The surface that the binder covered on its target, a PAS domain-containing protein from Alphaproteobacteria, centred on a helix rich in alanine and tyrosine. The loop leading into that helix, a second helical patch and the edge of a sheet lay around it. All structures and outcomes here were computed rather than measured, so even the most believable effect on binding remains a prediction.

Target sequence: MDGDQNWPAELDLTAPAHVAAYAYWRARKPSESLVPSRHDIDPLEMPRTLLPWINLIEVHRKHGNLSYRHRLVGTGIVDMRNRDGTGRWFEDLYDHARLARVHRVLDPVVQDGQPRVLQDDLGNTGRAYRTLHSLVLPLAADGVTIDMLMAVAHYE

Starting sequence of the 87-residue minibinder: MSRRPNAYAAPIGDGDPDEFYELPAPRTAEEALEALRAAKGDEGLRLVAADPKPDPAMPRIRVADVEDADTGRRYLIVWIDRSADDD

Predicted starting complex, target first:
Amino acid sequence: MDGDQNWPAELDLTAPAHVAAYAYWRARKPSESLVPSRHDIDPLEMPRTLLPWINLIEVHRKHGNLSYRHRLVGTGIVDMRNRDGTGRWFEDLYDHARLARVHRVLDPVVQDGQPRVLQDDLGNTGRAYRTLHSLVLPLAADGVTIDMLMAVAHYE
Amino acid sequence: MSRRPNAYAAPIGDGDPDEFYELPAPRTAEEALEALRAAKGDEGLRLVAADPKPDPAMPRIRVADVEDADTGRRYLIVWIDRSADDD
């Protein structure tokens, strides 16, 4: 009947890694910008515990549509997925249904510049079923036009 | 009373990895400041902006902007307002 499920509850940072990542991201945001630049983000300057769980995602605009490509996939994520997606386009990694769902969640972040937490049931990862909670933080080289996402993975 | 830390202080500007602190969860900007003072052992820290306006899109996130008076180094302390979760 109601086919439109509500957004997840407002941003609720329950994982310590998500609080740390938000603090880093927020501390890099210039006061006059909506979001930090991708140039304000440096893996060598991040808290060391975050690095394995960082996924940098390029945002591309092709013929008026958004497309995503992994710029960097942290080693912890690679191990959990048993696959390194770095350099891969999302349409090459995900089937149509999963790609559509990822766009439903990520496109709003690109469109309004607001961080979000998403949940994804990864199914069989080769060890045990896990649920991924990703904090998605937008970046913009010009401070306005989102061109990169920093997704911080928390598996539980 | 004894709660896991759910606050984090990040340096504004440069990214020295040793300047990130996990702190006990404060209820106010002043408590956040005191937590960072204790963690750094630095009584010279002071609030630059008390109770910065929360981001409307993230109504539970709280931020305090602090400065080390001796070095000019600034930190952003982020914590989650959990008062609405108490029953």

At the start, the binder's strand residues Tyr8, Ala10, Ile61, Leu76, Val78 and Ile80 lay against the target's Leu13 and the helix face from Val19 to Ala27. Binder loops reached the surrounding surface. This design was the first running best.

The first variant changed proline 11 to asparagine, isoleucine 12 to proline and arginine 82 to lysine, and the modelled interaction got much weaker. Binder Ile12 had rested on target Ala27, while Pro11 and Arg82 made only glancing contact. The variant could not be placed reliably on the target. Moving a proline may have strained the backbone, but no single change could be blamed.

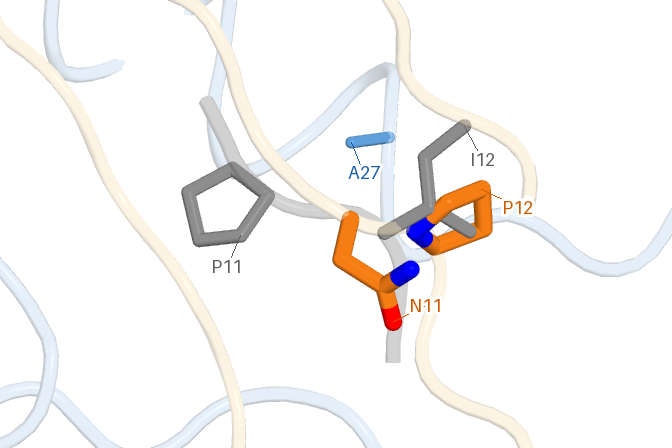
Isoleucine 12 to proline and proline 11 to asparagine near target Ala27, with old side chains gray, new ones orange and target residues blue. Here and below, any dashes link polar atoms that lie close in one sampled model; the discussion ignores those that don't recur across predictions.

Changing glycine 15 to proline, proline 17 to serine and aspartate 55 to histidine was predicted to destabilize the complex. The binder's new Pro15 and Ser17 formed backbone hydrogen bonds with target Arg28, and His55 brushed target Trp7 and Gln114. However, binder Ala10 left target Ala23, and the loop holding Ala57 and Met58 lost contact with target Gln114 and Pro115. The added hydrogen bonds apparently did not make up for the lost packing.

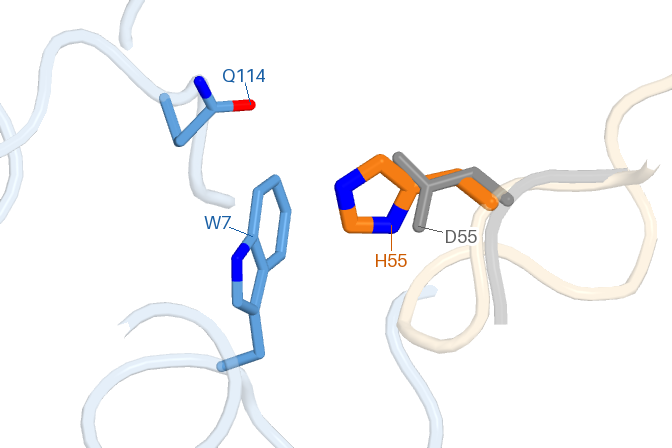
Aspartate 55 to histidine near target Trp7 and Gln114, with the old binder laid onto the new pose.

With tyrosine 8 to glutamate alone, the modelled interaction became far weaker. The binder's ring had covered target Val19 and Ala20, and without it no trustworthy pose emerged. A carboxylate is costly to strip of water, and these nonpolar side chains probably offered it nothing in return.

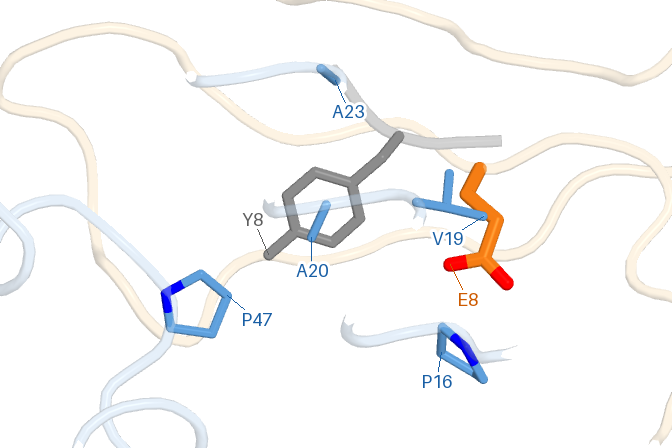
Tyrosine 8 to glutamate beside target Pro16, Val19, Ala20, Ala23 and Pro47.

Alanine 10 to phenylalanine weakened the modelled interaction. Where the binder's methyl group had met only target Ala23, the ring also reached Ala20 and Pro47. The pose shifted, and despite new contacts elsewhere, binder Tyr8, Phe20 and Leu76 came away from target Ala20, Tyr24 and Arg26, respectively. The ring seemed too large for the existing fit.

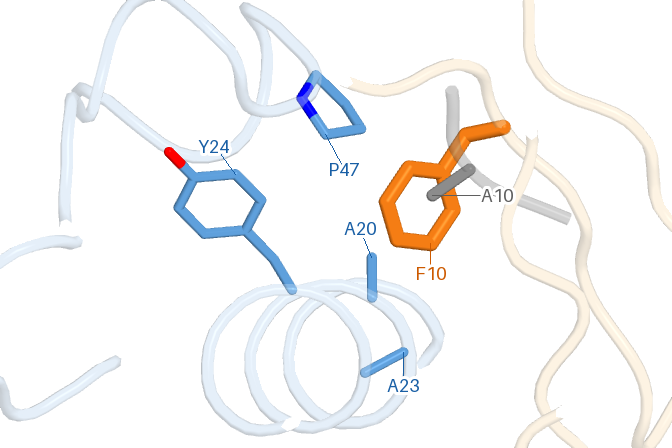
Alanine 10 to phenylalanine among target Ala20, Ala23, Tyr24 and Pro47, with the old binder laid onto the new pose.

Aspartate 14 to proline was predicted to stabilize the complex, and this variant became the running best. The loop residue had only grazed target Arg28, and as proline it grazed Glu45 too. Binder Pro5 gained target Val19 and binder Phe20 gained target Met46, while binder Ala57 left target Gln114. Such light contact explained little. Proline may have stiffened the loop, or removing a negative charge near Glu45 may have helped.

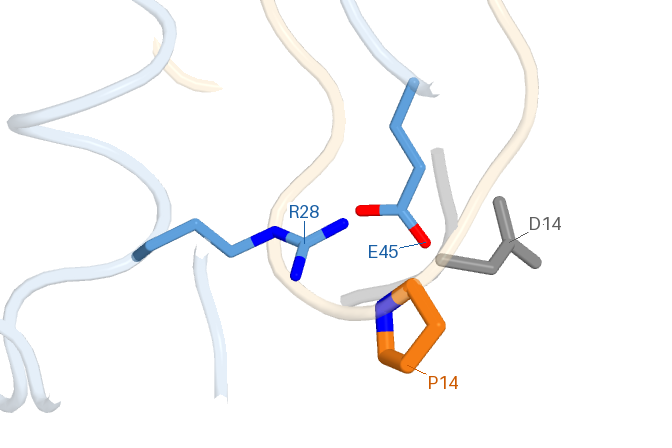
Aspartate 14 to proline near target Arg28 and Glu45.

A variant combining tyrosine 8 to leucine, isoleucine 12 to glycine and methionine 58 to aspartate had a much weaker modelled interaction, and its placement was uncertain. It gave up the ring over target Val19 and Ala20, removed a side chain near target Ala27, and put a charge where binder Met58 had met target Leu11, Tyr22 and Pro115. Any of these could have contributed.

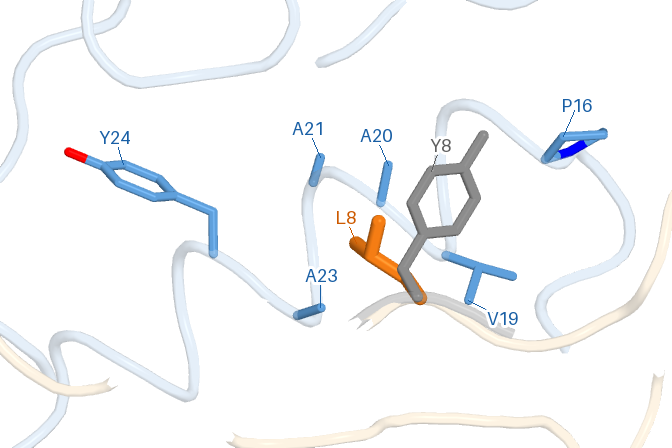
Tyrosine 8 to leucine by target Pro16, Val19, Ala20 and Ala23, with the variant laid onto the earlier pose.

Tyrosine 8 to glutamate, now made alongside binder Pro14, was again predicted to destabilize the complex severely. No dependable binding arrangement was found, so the altered loop evidently could not compensate for losing the ring over target Val19 and Ala20.

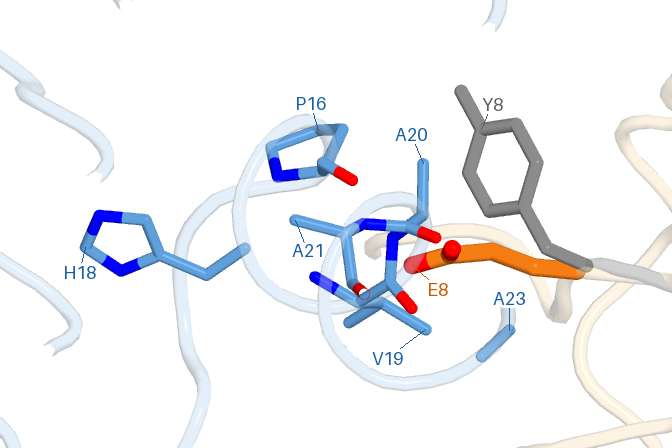
Tyrosine 8 to glutamate by target Pro16, Val19, Ala20 and Ala23, with the variant laid onto the earlier pose.

The modelled interaction grew much weaker with glycine 15 to aspartate. The glycine had skimmed target Arg28 and Glu45, but the aspartate found no lasting partner. Hydrogen bonds appeared elsewhere, while binder Ala10 lost target Ala23 and binder Phe20 slid from target Tyr24 and Met46 to Ala20. Since the earlier variant with proline here also fared worse, this loop may depend on glycine's backbone freedom.

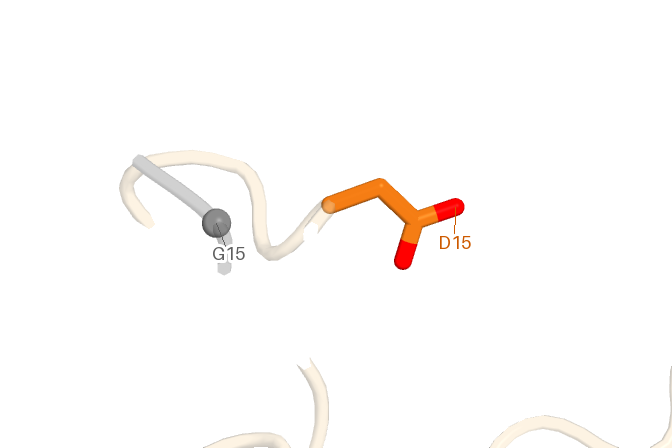
Glycine 15 to aspartate, with the old binder laid onto the new pose and no target residue close enough to draw.

Together, proline 17 to tyrosine, phenylalanine 20 to methionine and isoleucine 61 to tyrosine were predicted to destabilize the complex greatly. Binder Pro17 had nestled against target Glu45, Met46 and Arg48, and the tyrosine kept none of these. Binder Met20 retained target Tyr24 and Pro47 but exchanged Met46 for Ala20. Binder Tyr61 held target Leu13 and Tyr22 but lost Leu11. The damage may have been spread across both ends of the site.

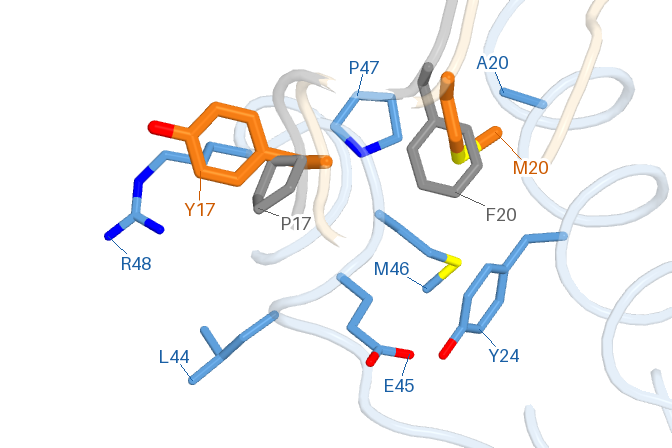
Phenylalanine 20 to methionine and proline 17 to tyrosine near target Tyr24, Glu45, Met46, Pro47 and Arg48.

Isoleucine 12 to phenylalanine, lysine 53 to serine and valine 63 to glutamate strengthened the modelled interaction, and all were carried into the new running best. Binder Phe12 settled on target Ala27, which the isoleucine had by then only brushed, and binder Glu63 formed a salt bridge with target Arg26. Position 53 had no stable partner before or after. Binder Arg60 also moved from target Glu10 to a salt bridge with target Asp12, and binder Val78 gained target Val19. The credit could not be divided among the changes.

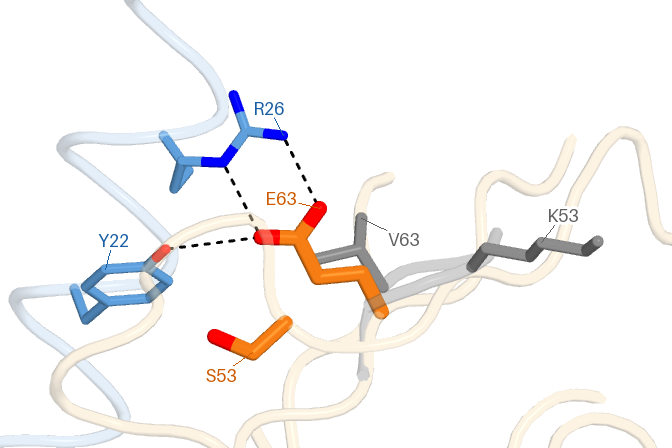
Valine 63 to glutamate and lysine 53 to serine near target Tyr22 and Arg26.

A far weaker modelled interaction followed from tyrosine 8 to phenylalanine, arginine 60 to tyrosine and leucine 76 to tyrosine. Binder Phe8 still covered target Val19 and Ala20 but missed Pro16, which the tyrosine had reached. Binder Tyr60 gave up arginine's salt bridge and backbone hydrogen bond to target Asp12, hydrogen bonding to target Glu10 instead. Binder Tyr76 added target Ala23 to its contacts with Arg26 and Ala27. The lost charge pair was a plausible cause, though it was not isolated.

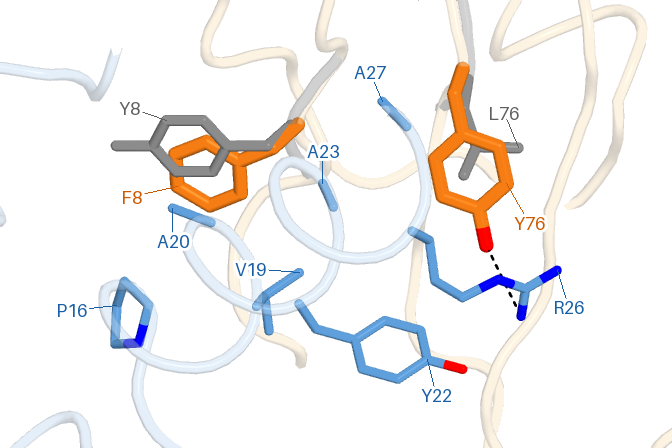
Tyrosine 8 to phenylalanine and leucine 76 to tyrosine along target Pro16, Val19, Ala20, Ala23, Arg26 and Ala27.

Changing phenylalanine 12 to tryptophan, aspartate 16 to serine and phenylalanine 20 to valine was predicted to destabilize the complex sharply. Binder Trp12 kept the contact with target Ala27, and Ser16 lost only a faint one with target Glu45. Binder Val20, however, no longer reached target Tyr24 or Pro47. That made the shortened side chain the likeliest culprit.

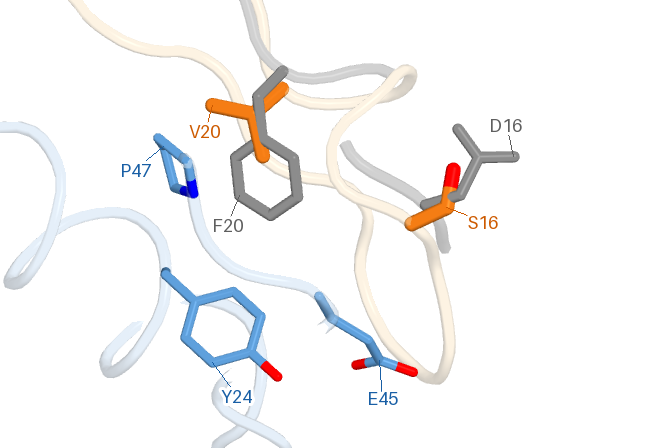
Phenylalanine 20 to valine and aspartate 16 to serine near target Tyr24, Glu45 and Pro47.

The modelled interaction was also much weaker after proline 11 to glycine, proline 17 to asparagine and glutamate 63 to valine. None of the new residues held on to the target. Binder Pro17's contact with target Glu45 and the salt bridge to target Arg26 disappeared, as did a backbone hydrogen bond from binder Gly13 to target Arg28. Removing both prolines may have loosened that stretch of the binder.

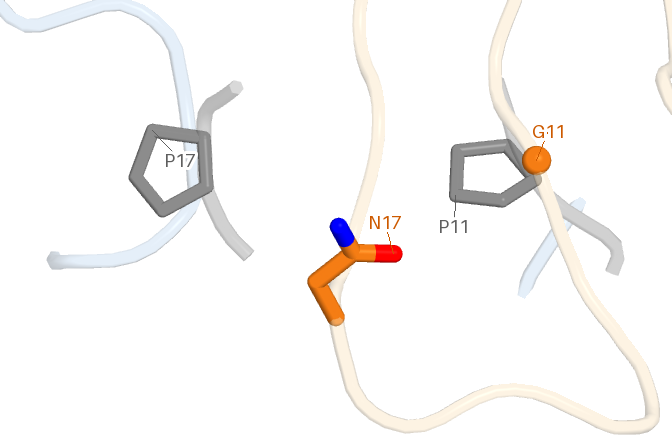
Proline 17 to asparagine and proline 11 to glycine, with the old binder laid onto the new pose and no target residue close enough to draw.

On its own, isoleucine 80 to aspartate was predicted to destabilize the complex substantially. The isoleucine had pressed against target Leu13, which the aspartate hardly reached. Binder Arg60 also lost its salt bridge to target Asp12, and binder Val78 left target Val19. A short, charged side chain probably suited neither the nonpolar leucine nor the nearby negative charge of target Asp12.

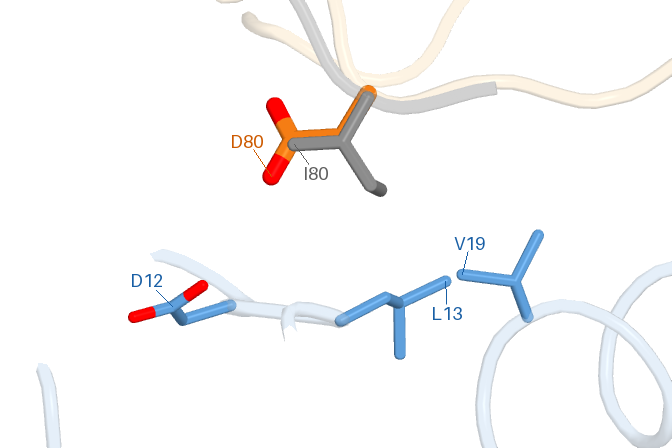
Isoleucine 80 to aspartate beside target Asp12, Leu13 and Val19.

Proline 17 to tyrosine, this time alone, made the modelled interaction weaker. The tyrosine kept target Glu45 and added Arg48, while binder Val78 lost target Val19. The local contacts did not explain the decline. Every variant lacking this proline had fared worse, which suggested a role in shaping the loop.

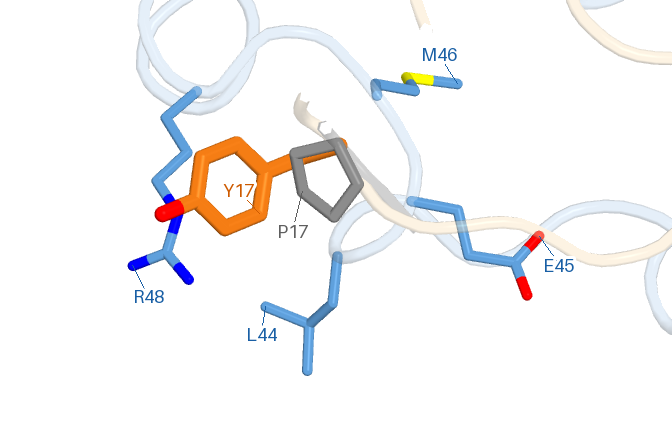
Proline 17 to tyrosine near target Leu44, Glu45, Met46 and Arg48.

With isoleucine 61 to aspartate, the modelled interaction became far weaker. This strand residue had sat against target Leu13 and Tyr22, and the variant yielded no credible pose. As at binder position 80, the likely problem was a charge forced onto a hydrophobic patch, and aspartate is also a poor strand former.

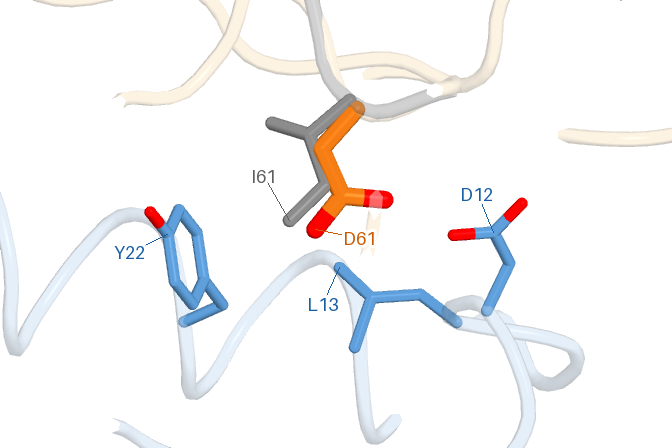
Isoleucine 61 to aspartate near target Asp12, Leu13 and Tyr22, with the variant laid onto the earlier pose.

Phenylalanine 12 to arginine, aspartate 55 to glutamine and glutamate 63 to leucine were together predicted to stabilize the complex, giving a new running best. Binder Arg12 still lay on target Ala27 and added hydrogen bonds to the backbone of Arg26 and Ala27. Carbonyls near the end of a helix often lack partners, which could suit arginine. Binder Gln55 hydrogen bonded to target Tyr22 and leaned on it and Pro115, where the aspartate had only skirted Gln114 and Pro115. Binder Leu63 merely grazed target Tyr22 and Arg26, so the salt bridge there was dispensable in this combination.

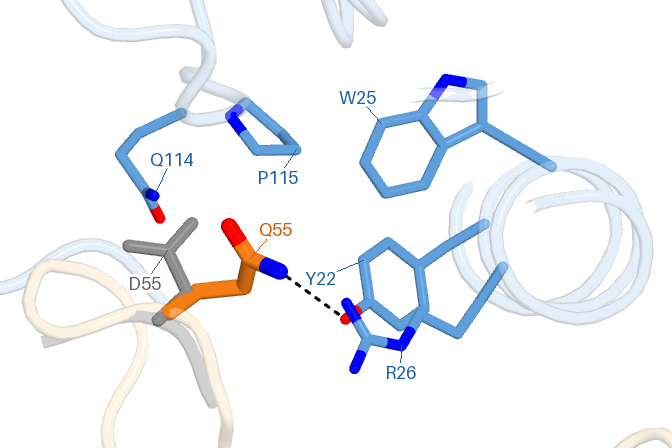
Aspartate 55 to glutamine among target Tyr22, Trp25, Arg26, Gln114 and Pro115.

Alanine 10 to isoleucine, arginine 12 to aspartate and arginine 60 to histidine left the modelled interaction much weaker, with no reliable pose. Isoleucine may have crowded target Ala23, and aspartate could not donate hydrogen bonds to the backbone of target Arg26 and Ala27. Histidine, shorter and mostly neutral, was a poor candidate for the salt bridge to target Asp12. Their separate effects were unknown.

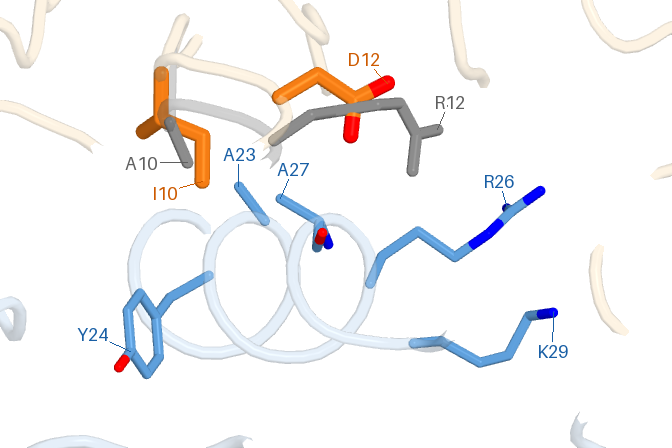
Arginine 12 to aspartate and alanine 10 to isoleucine beside target Ala23, Tyr24, Arg26, Ala27 and Lys29.

The best design overall therefore differed from the start by isoleucine 12 to arginine, aspartate 14 to proline, lysine 53 to serine, aspartate 55 to glutamine and valine 63 to leucine. Its modelled interaction was far stronger than the starting one, and its interface was predicted with confidence.

Final sequence: MSRRPNAYAAPRGPGDPDEFYELPAPRTAEEALEALRAAKGDEGLRLVAADPSPQPAMPRIRLADVEDADTGRRYLIVWIDRSADDD

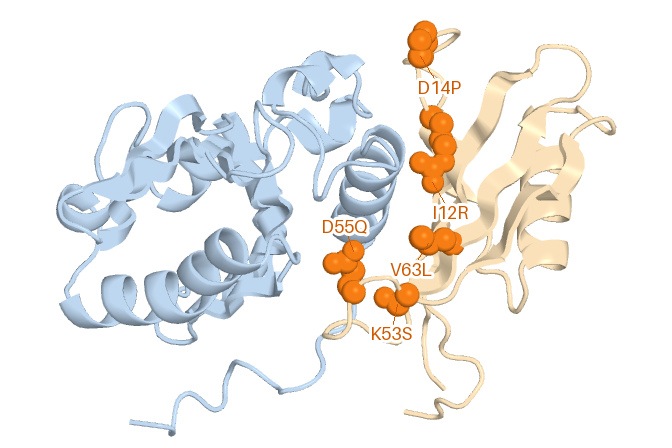
The whole final complex, with the target pale blue, the binder pale orange and side chains that differ from the start as orange spheres.

Against this target, the predictions favored a closely fitted, nonpolar centre. Single changes gave the clearest support to binder Tyr8 over target Pro16, Val19 and Ala20, to a small Ala10 against target Ala23, and to hydrophobic Ile61 and Ile80 against target Leu13. Binder Leu76, Val78, Met58 and Phe20 completed this surface, the last reaching target Tyr24 and Pro47, although none was tested alone. In the adjoining binder loop, the predictions favored Pro14, Gly15 and Pro17, probably for their backbone shape.

At the rim, they favored long polar side chains, on evidence from combined changes only: binder Arg12 at the backbone of target Arg26 and Ala27, binder Gln55 at target Tyr22, and binder Arg60 at target Asp12. Binder position 63 accepted either glutamate or leucine. The changes to avoid were acidic residues at binder positions 8, 61 and 80, extra bulk at 10, replacement of Gly15 or Pro17, and probably a short side chain at 20. New contacts were generally a poor trade when they displaced the binder from the target's central helix.